User: The target is a MerR family transcriptional regulator from Propionibacteriaceae: MASTLGIDMGDKVKADVSNATATMTIGRLAEATGASARSLRHYEANGLISAERDSSDYRRYRTGTIERVQRIRRLLGAGFNLAEVAILLPCMDEDPERIDICPQVAGVVHEKLDALLSQSRELAQQRDQIRALIA

The starting nanobody is: EVQLVESGGGLVQPGGSLRLSCAASDYISNFFLMGWYRQAPGKGREFVAAILITGDTAYADSVKGRFTISRDNSKNTVYLQMNSLRAEDTAVYYCAARRSVYSPYYYWGQGTQVTVSS

A model of the two together, with the target as the first chain:
Amino acid sequence: MASTLGIDMGDKVKADVSNATATMTIGRLAEATGASARSLRHYEANGLISAERDSSDYRRYRTGTIERVQRIRRLLGAGFNLAEVAILLPCMDEDPERIDICPQVAGVVHEKLDALLSQSRELAQQRDQIRALIA
Amino acid sequence: EVQLVESGGGLVQPGGSLRLSCAASDYISNFFLMGWYRQAPGKGREFVAAILITGDTAYADSVKGRFTISRDNSKNTVYLQMNSLRAEDTAVYYCAARRSVYSPYYYWGQGTQVTVSS
Repeated sequence: MASTLGIDMGDKVKADVSNATATMTIGRLAEATGASARSLRHYEANGLISAERDSSDYRRYRTGTIERVQRIRRLLGAGFNLAEVAILLPCMDEDPERIDICPQVAGVVHEKLDALLSQSRELAQQRDQIRALIA
Repeated sequence: EVQLVESGGGLVQPGGSLRLSCAASDYISNFFLMGWYRQAPGKGREFVAAILITGDTAYADSVKGRFTISRDNSKNTVYLQMNSLRAEDTAVYYCAARRSVYSPYYYWGQGTQVTVSS
């Protein structure tokens, strides 16, 4: 029950604000996102998420942190490192399934793709050279 | 209000080096991310390098191995060491900072011109 904001909030705004102020433990966040607690602490150390401390000095994460962790994991899964993730996060829109890239960082995504394509070509050349040696 | 002031730009020959500095009016430890972007005439602003509060870095592919971003919290300054400069590095270089992962705002400097020409 989200009682922190009072009862005279508007219907939809009250529910949204309550979700924004609700918090969860690192264990609950790990369950909700599929990330390990170790990964979540690593993201926190790198400034990609942040925790509040409760009255017992335990980490608490806002509910909106779920979506942020999901975005981080999607970008890491695509092969970006944490610093690249950090520059891309501000440019993602509210759809966690898509990257709507700001013009300023669109080059980072295109350069990553080009680098991967170049690596693929280099590996194919190496494969062919080895095949020629053993043919 | 946060102010970022770049310095160190100038005219340099191909293959030369420059070191850009970005001094902040607030402690740089208050920003989870600081970095450099550049804009050549007639082109959009593009990412060059970034450094996180933890020291982790990212670089555009076009500058990897030639440029190094670093920070000195005691001098409240972020640096971009640019080596092996090429004509295509000619641009206005902007310092950028972001205070928090929860804020969409970047703070920007006014820029410093780097010109690589014979």

What site are we looking at?

Reply: A mostly helical surface, including target residues His42 to Ser50, Arg68, Asn81 to Asp93 and Gln104 to Asp114. Numbering is sequential along each chain, with no antibody scheme. Every structure, gain, loss and tie here is a computational estimate, not a measurement.

User: Is the T54N variant worth pursuing for binding?

Reply: No, it is predicted to bind worse. Neither the start nor this CDR2 variant has a reliable pose, so contacts cannot say why. The start remains the baseline.

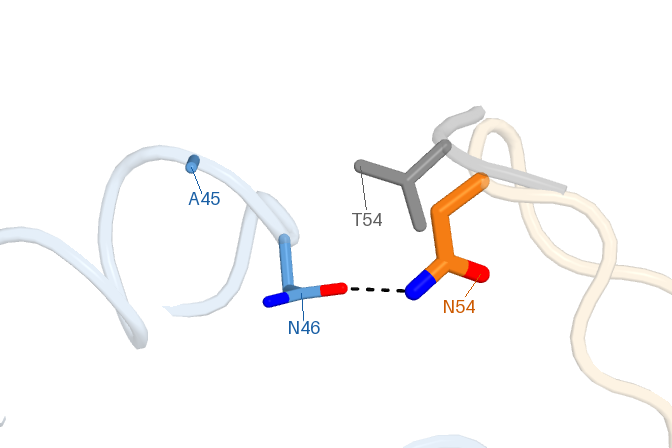
T54N near target Ala45 and Asn46, with the old side chain gray, the new one orange and target residues blue. Dashes in these pictures mark polar contacts in a single prediction; the text follows the consensus of the predictions, so the two can differ.

User: Characterise the binding outcome of L52M/Y102K.

Reply: Impaired, in the prediction. CDR2 gains a flexible methionine and CDR3 trades a ring for a positive charge, but the placement stays uncertain and neither can be singled out.

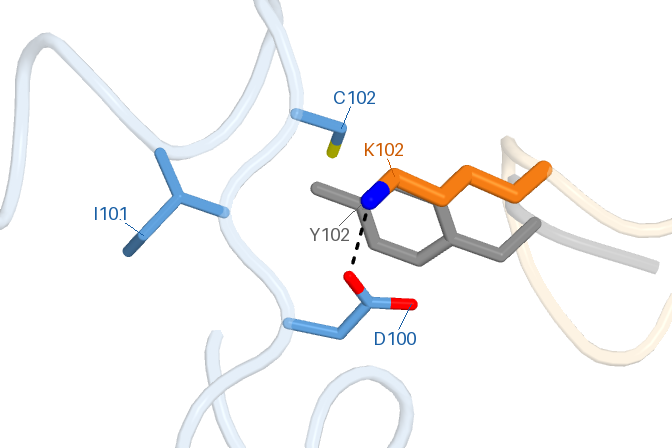
Y102K near target Asp100, Ile101 and Cys102, with the old binder laid onto the new pose.

User: Were the binder to carry Y102H, how would it fare?

Reply: Likely worse than the baseline. Histidine is a smaller, more polar ring, but there is still no dependable pose to interpret.

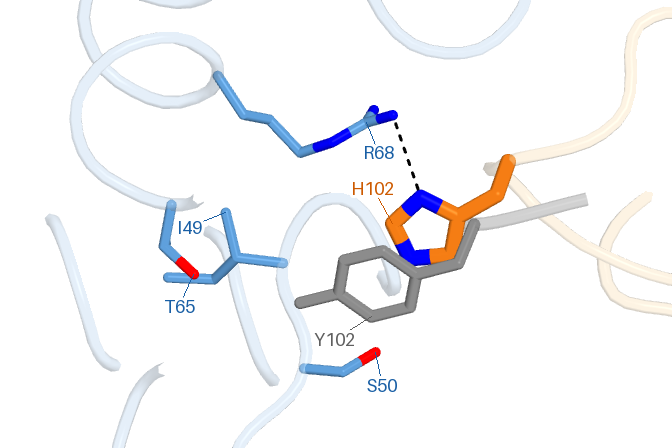
Y102H near target Ile49, Ser50 and Arg68.

User: Would F32W/T57R be a step backward?

Reply: Yes, predicted binding worsens. Extra bulk in CDR1 and a positive charge in CDR2 leave the docking unresolved.

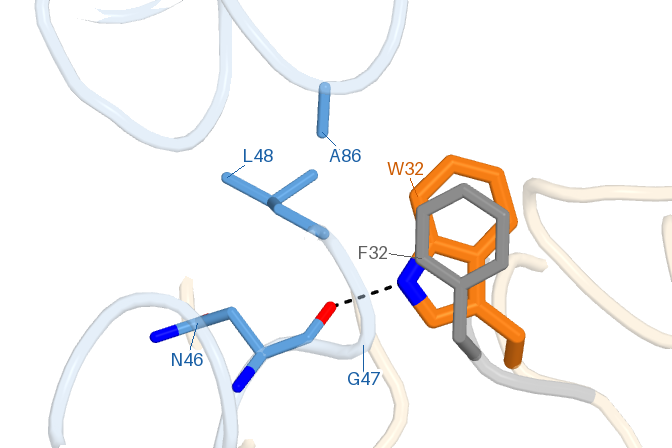
F32W near target Asn46, Gly47 and Ala86.

User: Is complex formation favoured or disfavoured by V101T/P104D?

Reply: Strongly favoured, computationally, and this becomes the baseline. A credible pose appears. In CDR3, Thr101 rests against target Gly47 and Leu48, hydrogen-bonding to their backbone and to Arg68. Threonine keeps valine's branched shape and adds a hydroxyl, which plausibly suits this polar edge. Asp104 lies near target Glu94, a like charge, although removing proline may free the loop. The two changes share the credit.

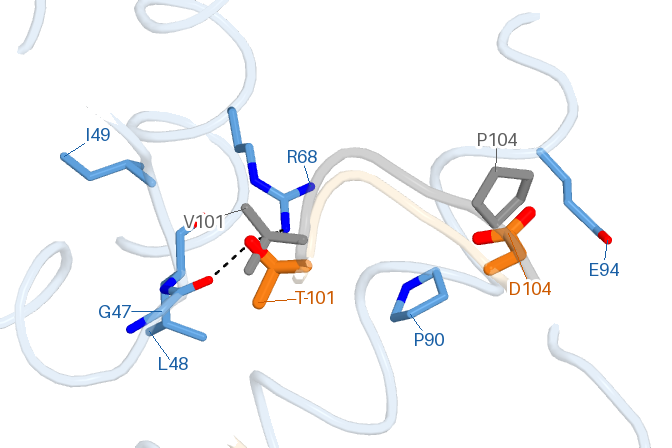
V101T/P104D near target Gly47, Leu48, Arg68 and Glu94.

User: With R98Q/Y102F, is binding tightened or loosened?

Reply: Greatly loosened, by the look of the prediction, and the pose becomes uncertain again. In the baseline, binder Arg98 hydrogen-bonds to target Ala86's backbone and lies against Pro90. Binder Tyr102 touches Ile49, Ser50 and Arg68 and bonds to Ser50's backbone. Glutamine is shorter and neutral, and phenylalanine lacks the hydroxyl, so either loss could matter.

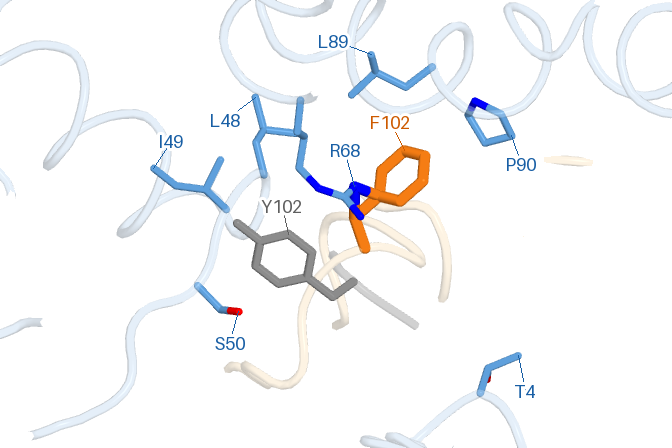
Y102F near target Ile49, Ser50 and Arg68.

User: Is F32P worth pursuing?

Reply: Yes, it is predicted to bind better and becomes the baseline. Proline contacts target Asn46 and Gly47, just as phenylalanine does. The gains are elsewhere: binder Leu33 meets target Ile87, Ile53 meets Asn46, and Thr54 meets His42. A smaller, stiffer CDR1 residue may let its neighbours settle closer.

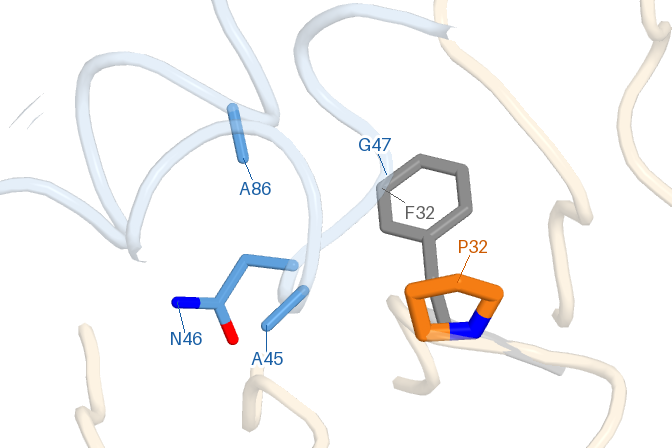
F32P near target Asn46 and Gly47.

User: What is the binding outcome of T54N/S100T?

Reply: Improved predicted binding, so both changes join the baseline. Binder Asn54 keeps threonine's packing and backbone hydrogen bond with target Asn46, but loses the side-chain bond and the His42 contact. Binder residue 100 only grazes Gly47 and Ser50 either way.

The pose shifts: binder Ala50 reaches target Ile87, Asp56 meets Asn81 and bonds to Leu82's backbone, and Asp61 moves away from the like-charged Glu111. That reseating may explain the gain. T54N alone fares worse in the starting design, so either context or its partner matters.

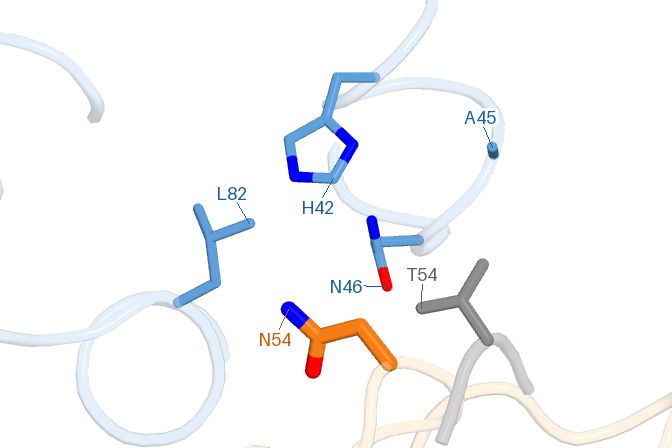
T54N near target His42 and Asn46.

User: How would the binder fare with L52I/A58G?

Reply: Likely far worse than the baseline. In CDR2, Ile52 keeps leucine's contacts with target Asn46, Leu82 and Ala83, but Gly58 only brushes Ala83 and Glu84, where alanine sits snugly. The pose moves, undoing the recent gains at binder Ala50 and Asp56. The missing methyl, glycine's flexibility or isoleucine's different branching could be responsible.

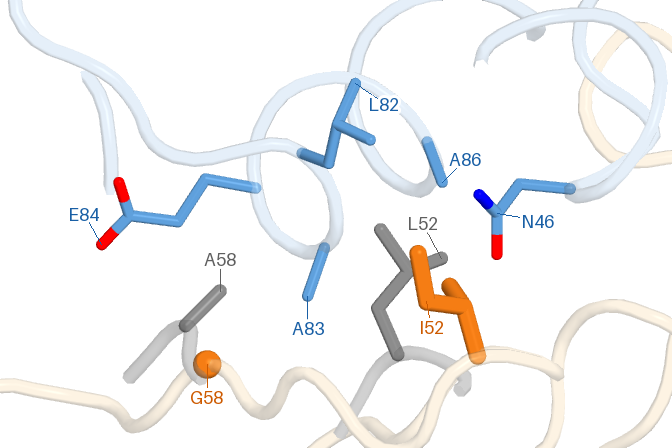
L52I/A58G near target Asn46, Leu82, Ala83 and Glu84.

User: Would D56E be a step backward?

Reply: Yes, modelled binding worsens. Glutamate bonds to the backbone of target Leu82 and Ala83 but loses aspartate's packing against Asn81 and Ala83. Binder Ala50 leaves target Ile87, and framework Ala60 and Asp61 leave Gly107. The charge is the same, so the extra length probably disturbs the fit.

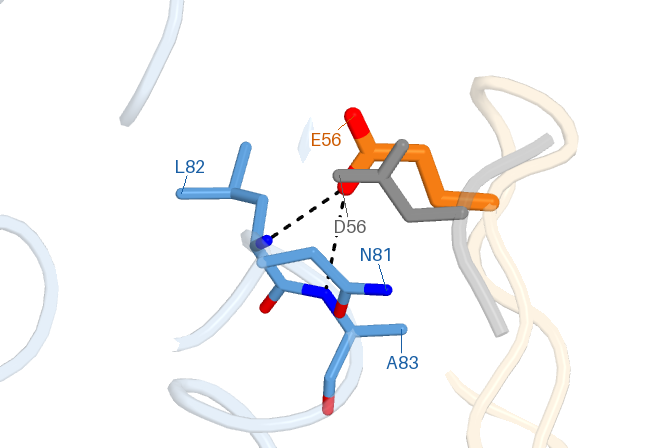
D56E near target Asn81, Leu82 and Ala83.

User: Does L52T/D104A favour or disfavour the complex?

Reply: It is predicted to disfavour it strongly. Binder Thr52 gains a hydrogen bond to target Asn46 but loses leucine's contact with Leu82. In the baseline, binder Asp104 now forms a salt bridge with target Arg68 and rests on Pro90, though close to Asp93. Alanine gives these up and touches the target's Arg98 as the pose shifts. Both lost hydrophobic bulk and lost charge pairing are plausible causes.

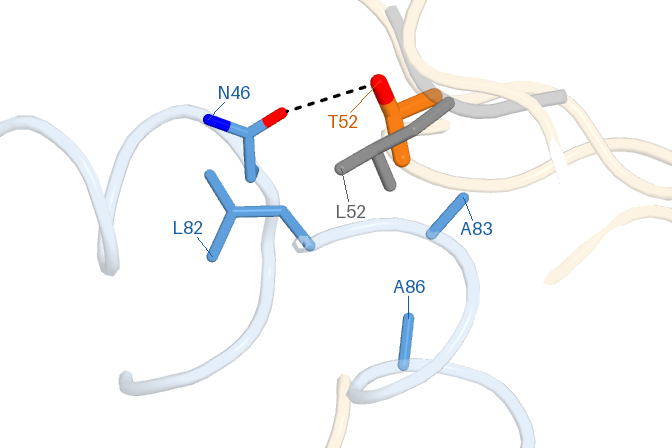
L52T near target Asn46, Leu82 and Ala83.

User: Does I53V/Y102N tighten or loosen binding?

Reply: Seemingly neither, in the prediction, so the baseline stays. Binder Val53 touches target Asn46 as isoleucine does. Asn102 has no consistent contact, but by now Tyr102 rests only on target Ser50, so there may be little to lose.

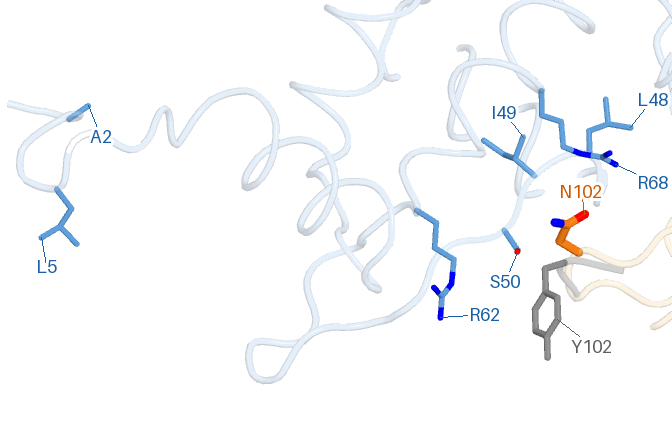
Y102N near target Ile49, Ser50 and Arg68.

User: Is Y102H/S103L worth pursuing?

Reply: Not for binding, which is predicted to be about unchanged. Binder His102 loses the contact with target Ser50, while Leu103 lies against Gly47, Ile49, Ser50 and Arg68, where serine has no steady partner. The changes may offset each other, or both may matter little.

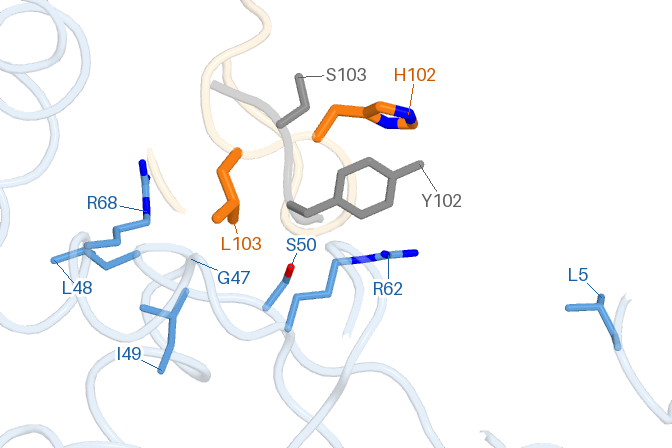
Y102H/S103L near target Gly47, Ile49, Ser50 and Arg68.

User: Characterise the outcome of A50M/Y106F.

Reply: Impaired predicted binding. Binder Met50 still contacts target Ile87, while Phe106 loses tyrosine's faint touch there. The pose shifts, taking binder Leu33 off Ala86 and Ile87 and breaking binder Phe47's backbone bond with target Gln104. Methionine may be too large here, though it is not tested alone.

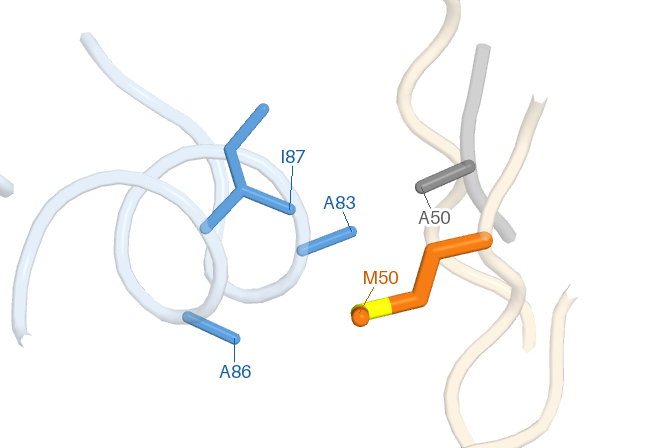
A50M near target Ala83, Ala86 and Ile87.

User: And were the binder to carry L33F/L52F?

Reply: It would be expected to fare far worse, with no trustworthy pose left. In the baseline, binder Leu33 covers target Ala86 and Ile87, and Leu52 fits among Asn46, Leu82 and Ala83. Two rigid rings may overcrowd this patch.

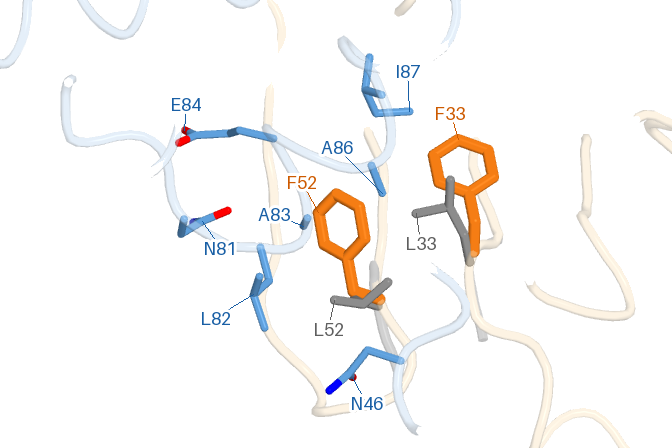
L33F/L52F near target Asn46, Leu82, Ala83, Ala86 and Ile87, with the variant laid onto the earlier design's pose.

User: Which design is best overall?

Reply: The one carrying F32P/T54N/S100T/V101T/P104D, predicted to bind far better than the start, with a confident interface: EVQLVESGGGLVQPGGSLRLSCAASDYISNFPLMGWYRQAPGKGREFVAAILINGDTAYADSVKGRFTISRDNSKNTVYLQMNSLRAEDTAVYYCAARRTTYSDYYYWGQGTQVTVSS

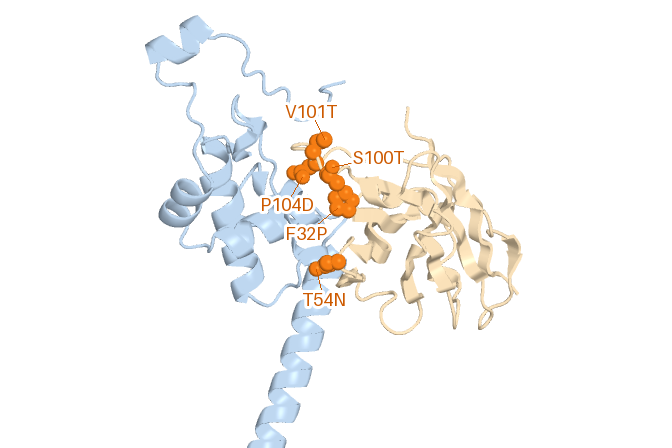
The final complex, with the target pale blue, the binder pale orange and side chains that differ from the start as orange spheres.

User: What does this target want from a binder?

Reply: The predictions favour close-fitting hydrophobic side chains over target Leu82, Ala83, Ala86 and Ile87: leucine at binder positions 33 and 52, and alanine at 50 and 58. Framework Phe47 extends this cover to Val105 and Val108, and Lys64 pairs with Glu111.

At the edges, they favour binder Pro32 and Asn54 beside target Asn46, and the short Asp56 at Leu82's backbone. In CDR3, Arg98 bonds to target Ala86's backbone, Thr101 now bonds through its own backbone to Ser50, and Asp104 pairs with Arg68. Binder positions 53, 102 and 103 look more tolerant in this pose.

The predictions argue against lengthening Asp56, crowding the hydrophobic patch, or removing the charges at binder positions 98 and 104. Every variant replacing Leu52 also fares worse. Apart from D56E, these warnings come from paired changes, so the individual causes remain inferences.